Q: The target is the bacterial flagellar protein FliS: MQNYTTLNNRRPNMNPYLVKDILEATQQQLVIKLYDLAIVSCKKHELRKTNNAIQALIDALNFEEENASQIATGLFKLYKYCQDQMRNSNYPIVVRILSELRESWVSVFNNN

The starting binder is a nanobody: QVQLVESGGGLVQPRGSLRLSCAASGFTISSYIVSWYRQAPGKEREMVSTISRQDDLTNYSDSVKGRFTISRDNAKNTVYLHMNSLKPEDTAVYYCNALRRGRNPWGQGTQVTVSS

Predicted complex (target, then binder):
């Protein structure tokens, strides 16, 4: 499972210059908070709360910016995968993916 | 024309209460993630509260948790911030923001001043 999941759900490359196109600077606090909500609720095994927080992350994606649409698509696929894993009670992989993505966002925000 | 308009700010005594309104026109506010931010003089804008499209996802910063409540009235196309037990450190311009898939309108802000 670990190898299969890694092959099918690669984390997108979070380049600071491209990320500015998919997330306005004013939305950094919202994105981090949504990750924290999803991670906390996932650790509590709360399917609906977790998938609603992930859905908010999906709702926040900007697909209209051409330079960042590939990153947004990659994030969308990872978010949908996490929602599916929640429905299969695979909580540890969801925590891991969301935590790694959160750290990638924090890294990008700090290099701004 | 897409617009958010905040209202309800003003001068209030410590431990007082205010209700801020964020009225949307030109779009359906319930389809967006809506957040209240605030910015005090000389400080960075900080998120205060958020409400998602699914009403069961509300959230608050630690500094306001237990004192502030976010709510939505879809019939009025309006989001509220109910502020109780106000403190001087709550003094700021409060901004409403809506976010959905590349659409990110902001309001002009409403001043809240808590006297000390």
């Amino acid at each position: 499972m670990q190898n299969y999941t890694t092959l099918n759900n690669r984390r997108p490359n979070m380049n600071p210059y491209l990320v500015k196109d998919i997330l306005e600077a004013t939305q950094q606090q919202l994105v981090i908070k949504l990750y924290d909500l999803a991670i906390v609720s996932c650790k509590k095994h709360e399917l609906r709360k977790t998938n609603n927080a992930i859905q908010a992350l999906i709702d926040a994606l900007n697909f209209e910016e051409e330079n960042a649409s590939q990153i947004a698509t990659g994030l969308f696929k990872l978010y949908k995968y996490c929602q599916d894993q929640m429905r299969n009670s695979n909580y540890p992989i969801v925590v891991r993916i969301l935590s790694e993505l959160r750290e990638s966002w924090v890294s990008v925000f700090n290099n701004n | 024309q897409v617009q958010l308009v905040e209202s309800g700010g003003g001068l209030v005594q410590p431990r007082g209460s205010l209700r801020l309104s964020c009225a949307a026109s030109g779009f359906t506010i319930s389809s967006y993630i809506v957040s209240w931010y605030r910015q005090a003089p000389g400080k960075e804008r900080e998120m205060v509260s958020t409400i998602s499209r699914q009403d069961d996802l509300t959230n608050y910063s630690d500094s306001v948790k237990g004192r502030f409540t976010i709510s939505r009235d879809n019939a009025k196309n309006t989001v509220y911030l109910h502020m109780n037990s106000l403190k001087p450190e709550d003094t700021a311009v409060y901004y409403c923001n809506a976010l959905r898939r590349g659409r990110n309108p902001w309001g002009q802000g409403t001043q809240v001043t808590v006297s000390s």

Where do they meet?

A: Mostly on the target's helices. The binder's Ile33, Met47 and Thr50 gather around target Leu30, while CDR2 reaches target Leu37, Arg48 and Asn52. CDR3 meets target Glu24, Gln27, Asp59 and Ala60, and the framework hydrogen-bonds to target Thr26 and Gln29. Numbering is sequential along each chain, not by an antibody scheme. All structures and binding effects here come from calculation rather than experiment.

Q: What do Leu99Met, Gly102Tyr and Asn104His do to the binder's CDR3?

A: They are predicted to be very harmful. Originally, Leu99 rests against target Gln27 and Ala60, Gly102 grazes the loop around target Asn62, and Asn104 hydrogen-bonds to target Glu24 and Gln27. The candidate has no reliable placement, so its new contacts are unknown. The starting design remains the running best.

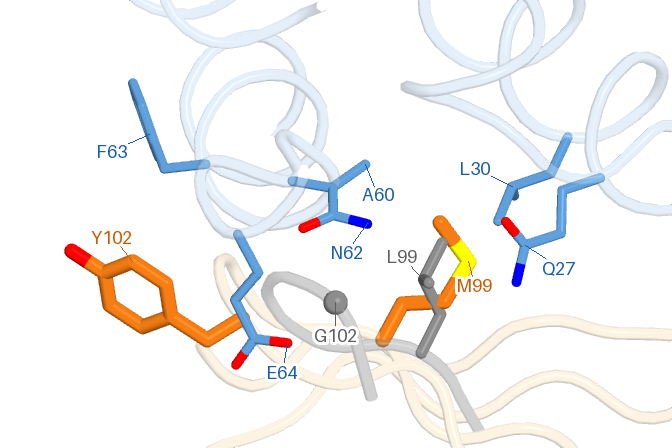
Leu99Met and Gly102Tyr near target Gln27, Ala60 and Asn62, with old side chains gray, new ones orange and target residues blue. The close-ups each come from a single predicted structure, whose polar contacts are dashed; the text follows the consensus of the predictions, so the two can differ.

Q: And the smaller changes Gly102Ala and Asn104Gln?

A: The calculation strongly disfavors them, and the binding mode becomes uncertain. Glutamine keeps the amide but extends it, perhaps past target Glu24 and Gln27. Alanine restricts the backbone more than glycine does. Either could matter.

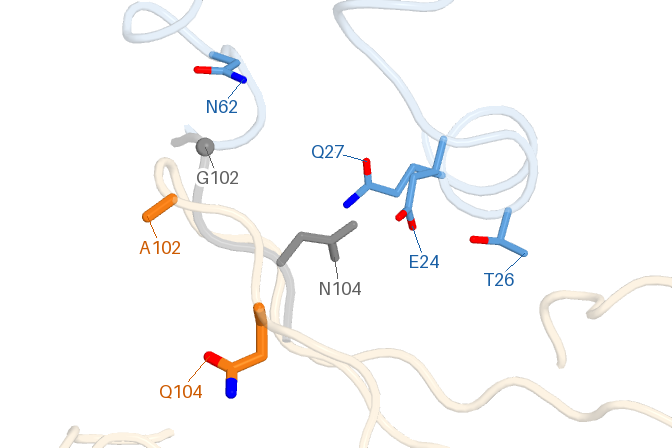
Asn104Gln and Gly102Ala beside target Glu24, Gln27 and Asn62.

Q: How about Asp56Asn, Asn59Ile and Arg101Lys?

A: This candidate is predicted to destabilize the complex greatly. In CDR2, Asp56 forms a salt bridge with target Arg48, and Asn59 lies against target Lys33 and Leu37. In CDR3, Arg101 makes a backbone hydrogen bond with target Asp59. Neutralizing Asp56 may be costly, but no dependable structure emerges to show it.

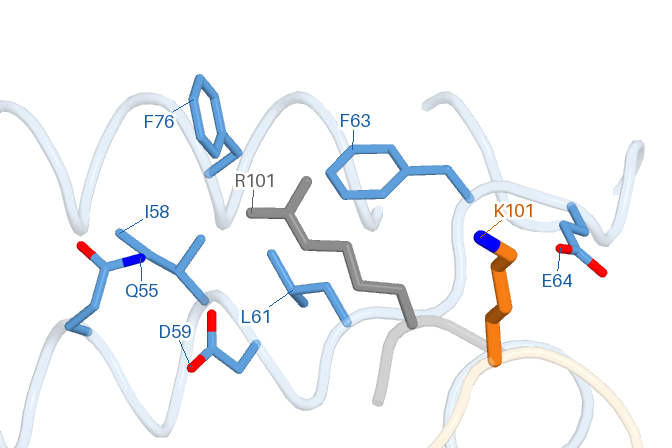
Arg101Lys, overlaid on the earlier pose, near target Ile58, Asp59 and Phe63.

Q: What comes of Ser52Phe, Arg53Gly and Gln54Ser in CDR2?

A: They are predicted to be helpful, and the candidate becomes the running best. Ser52 has no lasting contact, whereas Phe52 nestles against target Leu34, Leu37, Ala53 and Ala56. Gly53 gives up a salt bridge to target Asp59, and Ser54 no longer touches target Asn52. Covering a hydrophobic patch with an aromatic ring plausibly outweighs those losses, though the mutations are not tested separately. In this model, the binder's Arg100 pairs with target Asp59, and its Asp55 with target Arg48.

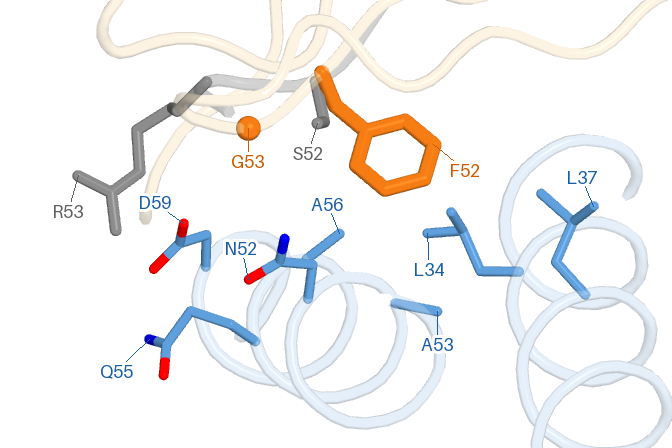
Ser52Phe and Arg53Gly with target Leu34, Leu37, Ala53, Ala56 and Asp59.

Q: On that new background, what about Thr50Trp, Arg100Lys and Gly102Tyr?

A: A large destabilization is predicted, with no trustworthy pose. Thr50 in CDR2 already touches target Leu30, so tryptophan may lack room. Lysine retains the charge Arg100 offers target Asp59, but not its geometry, and tyrosine adds bulk near target Asn62.

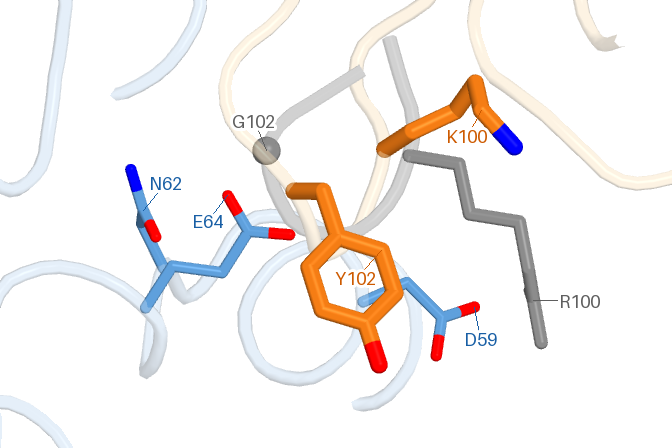
Gly102Tyr and Arg100Lys near target Asp59, Asn62 and Glu64.

Q: Suppose the mutations are Asp55Glu, Leu57Phe and Gly102Tyr?

A: They are heavily disfavored by the calculation. In CDR2, Asp55 engages target Arg48 and Asn52, while Leu57 leans on target Lys49 and Asn52. Larger side chains might upset that arrangement, but the candidate cannot be placed with confidence, and Gly102Tyr is an equal suspect.

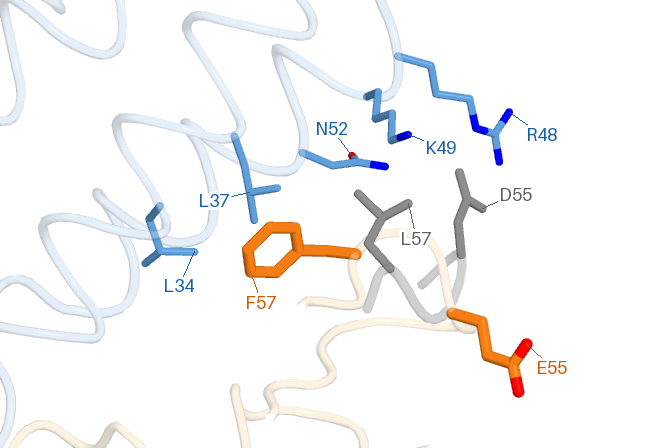
Leu57Phe and Asp55Glu, superimposed on the earlier pose, near target Arg48, Lys49 and Asn52.

Q: How do Ile33Val and Ser35Glu in CDR1 fare with Thr50Glu?

A: The set is predicted to be severely harmful. Ile33 and Thr50 contact target Leu30, and Ser35 just brushes it. The mutations trim a hydrophobic side chain and bring two negative charges toward that leucine. Burying them would be costly, although the model is too uncertain to confirm this.

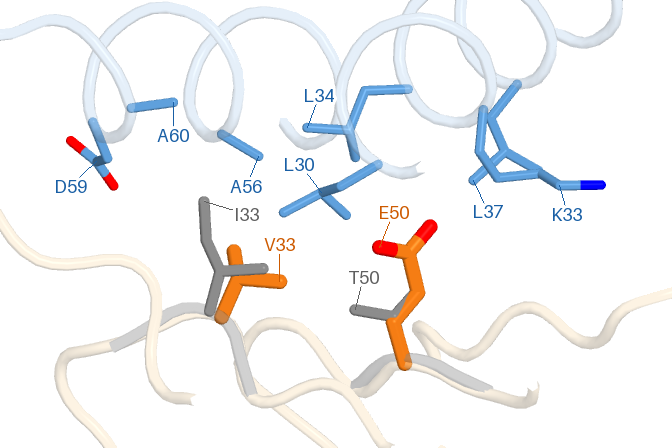
Ile33Val and Thr50Glu, laid onto the earlier pose, around target Leu30, Lys33 and Ala56.

Q: What about two tyrosines, Gly102Tyr and Asn104Tyr?

A: They are predicted to destabilize the complex sharply, leaving no clear binding mode. Gly102 only skims target Leu61 and Asn62, and Asn104 hydrogen-bonds to target Glu24 and Gln27. This largely polar edge may have little room for rings.

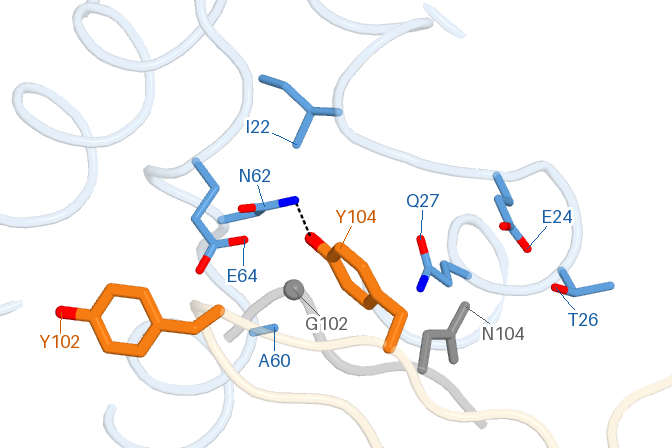
Asn104Tyr and Gly102Tyr near target Glu24, Gln27 and Asn62.

Q: And Leu99Gly, Arg101Gly and Gly102Tyr?

A: The calculation disfavors them by a wide margin and settles on no pose. The binder loses side chains that lie against target Gln27, Ala60 and Asp59. Glycine can still make a backbone hydrogen bond, but a looser CDR3 may hold it poorly.

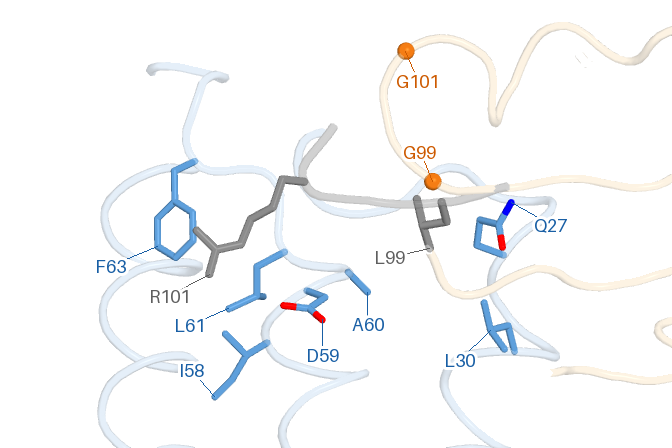
Arg101Gly and Leu99Gly, mapped onto the earlier pose, near target Gln27, Asp59 and Ala60.

Q: What happens with Thr50Leu and Leu57Ala?

A: The pair is predicted to be very harmful. Leu50 only grazes target Leu30 and Lys33, and Ala57 loses hold of target Lys49 and Asn52. The binder's Ile33 also leaves target Leu30, and new framework contacts with target Thr26 and Gln29 apparently do not compensate. Extra hydrophobicity at position 50 brings no closer fit here.

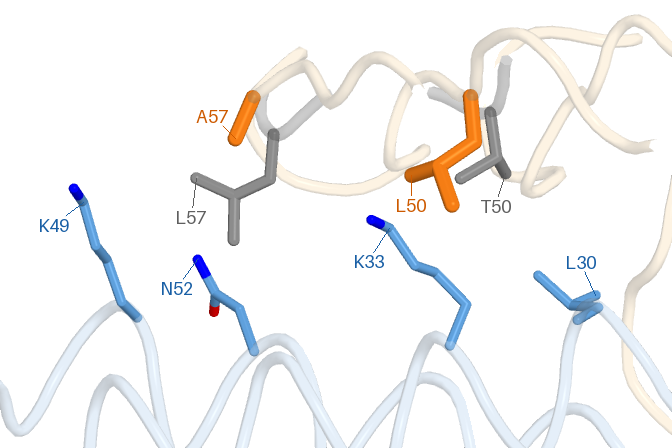
Thr50Leu and Leu57Ala with target Leu30, Lys33, Lys49 and Asn52.

Q: How do Ser35Phe and Asn59Asp turn out?

A: They are strongly disfavored by the calculation. An aspartate might be expected to suit target Lys33, but the asparagine it replaces also touches hydrophobic target Leu37. Phe35 could crowd target Leu30. Without a credible pose, both explanations remain guesses.

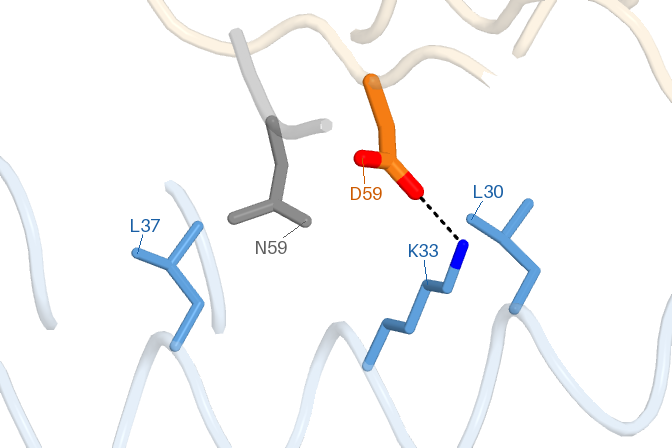
The binder's Asn59Asp beside target Leu30, Lys33 and Leu37.

Q: What of Ile33Pro, Arg101Ile and Gly102Ala?

A: These are predicted to destabilize the complex severely, and the placement is unresolved. Ile33 spans target Leu30 and Ala56, and proline may distort the backbone there. The other mutations could stiffen CDR3 where it hydrogen-bonds to target Asp59.

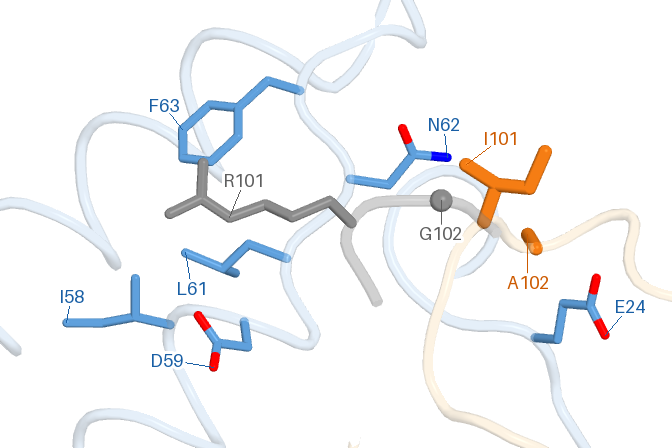
Arg101Ile and Gly102Ala, overlaid on the earlier pose, near target Asp59, Leu61 and Asn62.

Q: And Asn59Trp with Asn104Gln?

A: The predicted harm is large, with no dependable structure. Tryptophan may be too big against target Lys33 and Leu37, or glutamine may miss the hydrogen bonds to target Glu24 and Gln27. Asn104Gln has now appeared in two disfavored candidates, though never alone.

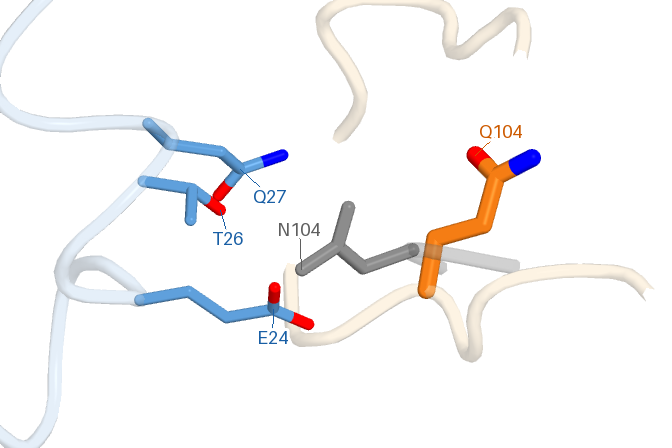
Asn104Gln next to target Glu24, Thr26 and Gln27.

Q: What do Leu57Met and Arg100Phe do?

A: They are favored by the calculation, making this candidate the running best. Met57 keeps leucine's contacts with target Lys49 and Asn52. Phe100 lies against target Asp59 in place of a salt bridge, and the binder's Arg101 now supplies that charge pairing. Flexible methionine may fit better, or the ring may add useful surface, but the contacts do not say which.

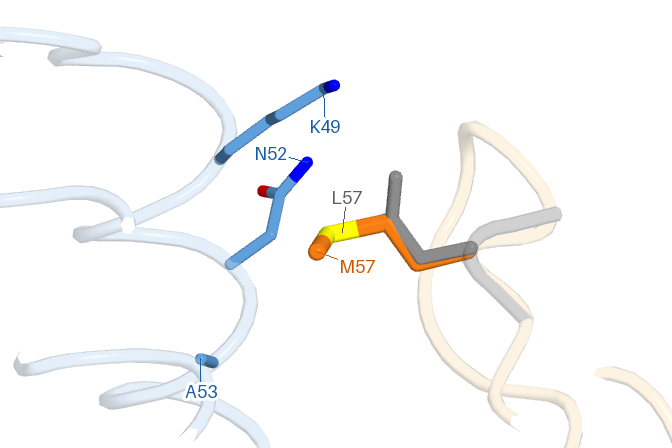
Leu57Met beside target Lys49, Asn52 and Ala53.

Q: From there, what if the neighbors swap, with Phe100Arg and Arg101Phe?

A: The swap is predicted to be highly harmful and yields no reliable pose. Arg101 holds target Asp59 through a backbone hydrogen bond, side-chain packing and a salt bridge. An earlier running best has arginine at both positions, so losing Arg101 is the likelier cause.

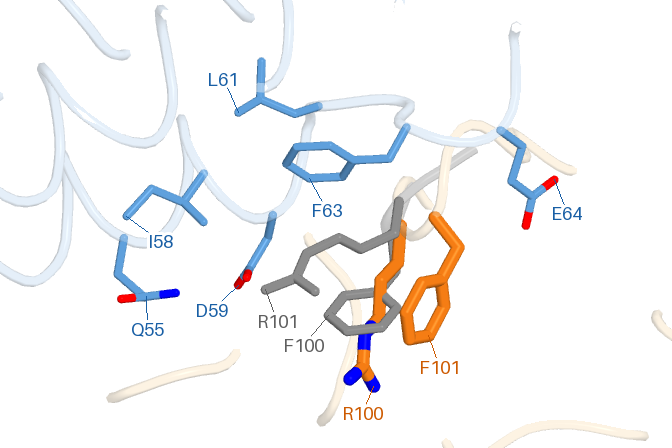
Arg101Phe and Phe100Arg, superimposed on the earlier pose, near target Ile58, Asp59 and Phe63.

Q: How about Ile33Thr, Phe100Val and Arg101Lys?

A: The calculation disfavors them, though less heavily than the swap. Thr33 loses target Leu30 and scarcely reaches Ala56. Val100 only brushes target Asp59, and Lys101 keeps just the backbone hydrogen bond to it. The binder shifts, gaining contacts with target Leu30 and Asn52 but losing framework hydrogen bonds to target Thr26 and Gln29. Smaller side chains seem to fill the site less well.

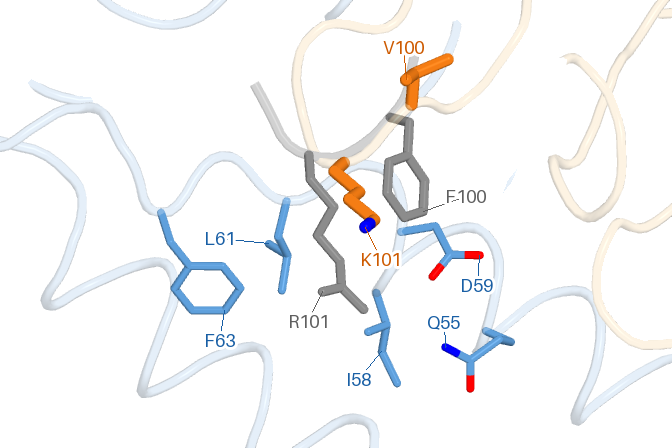
Arg101Lys and Phe100Val near target Gln55, Ile58 and Asp59.

Q: What about Ile33Leu, Phe52Leu and Asp55Glu?

A: They are predicted to destabilize the complex greatly. Leu33 adds a contact with target Leu34, but Leu52 reaches only target Asn52 and Ala53, abandoning most of the hydrophobic patch. Glu55 loses both target Arg48 and Asn52, and the framework hydrogen bonds to target Gln29 disappear. Even conservative mutations seem able to spoil a fit that depends on shape and length.

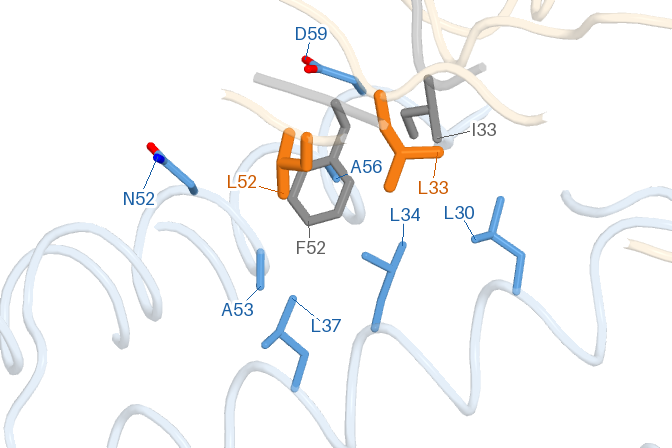
Phe52Leu and Ile33Leu among target Leu30, Leu34, Leu37 and Ala56.

Q: And Thr50Leu with Leu99Trp?

A: This pair is strongly disfavored by the calculation. Leu50 trades target Leu30 for Lys33. Trp99 keeps target Ala60 and gains Leu30 and Asp59, but leaves Gln27. Meanwhile the binder's Ile33 loses target Leu30 and Ala56, and its Phe52 also loses that alanine. The added bulk may wedge the hydrophobic surfaces apart.

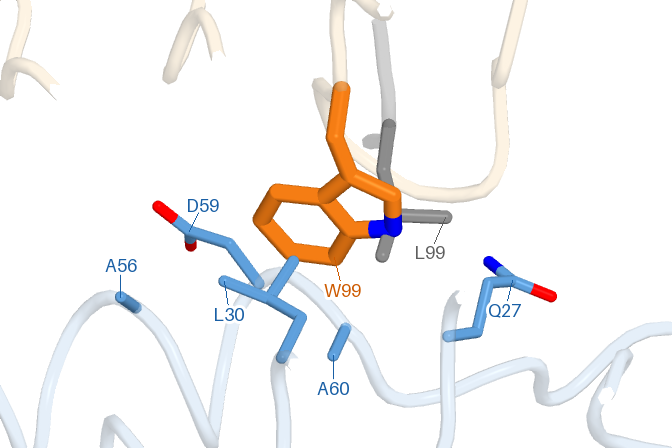
Leu99Trp near target Gln27, Leu30, Asp59 and Ala60.

Q: Which design comes out best overall?

A: The one carrying Ser52Phe, Arg53Gly, Gln54Ser, Leu57Met and Arg100Phe. It is predicted to bind far better than the start, with a confidently modelled interface.

Its sequence is: QVQLVESGGGLVQPRGSLRLSCAASGFTISSYIVSWYRQAPGKEREMVSTIFGSDDMTNYSDSVKGRFTISRDNAKNTVYLHMNSLKPEDTAVYYCNALFRGRNPWGQGTQVTVSS

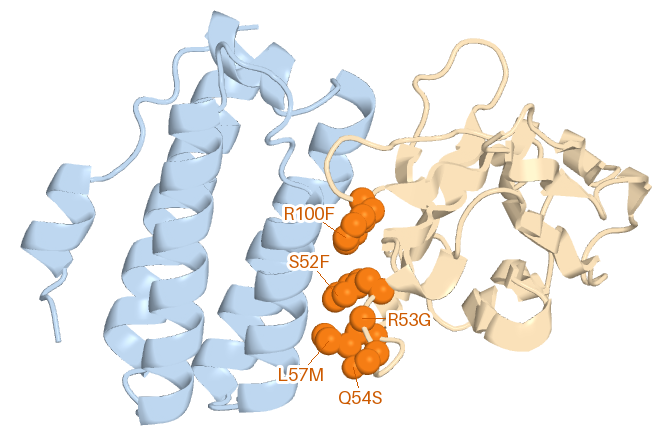
The final complex, with the target pale blue, the binder pale orange and side chains that differ from the start as orange spheres.

Q: So what does this target want from a binder?

A: The predictions favor a closely fitted hydrophobic center. The binder's aromatic Phe52 covers target Leu34, Leu37, Ala53 and Ala56, while its Ile33, Met47 and compact Thr50 surround target Leu30. Mid-sized nonpolar side chains suit the flanks, with binder Met57 against target Lys49 and Asn52, and binder Leu99 against target Gln27 and Ala60.

Around that center, they favor polar groups of matching reach: binder Asp55 for target Arg48 and Asn52, binder Asn104 for target Gln27, and binder Arg101, with Phe100 alongside, for target Asp59. The framework hydrogen bonds to target Thr26 and Gln29 are retained too.

They weigh against bulk or negative charge near target Leu30, smaller side chains at binder positions 33 and 52, and replacing the binder's Asn59, Arg101, Gly102 or Asn104. Since every candidate combines mutations, these preferences are inferred from patterns, and no single residue's effect is established.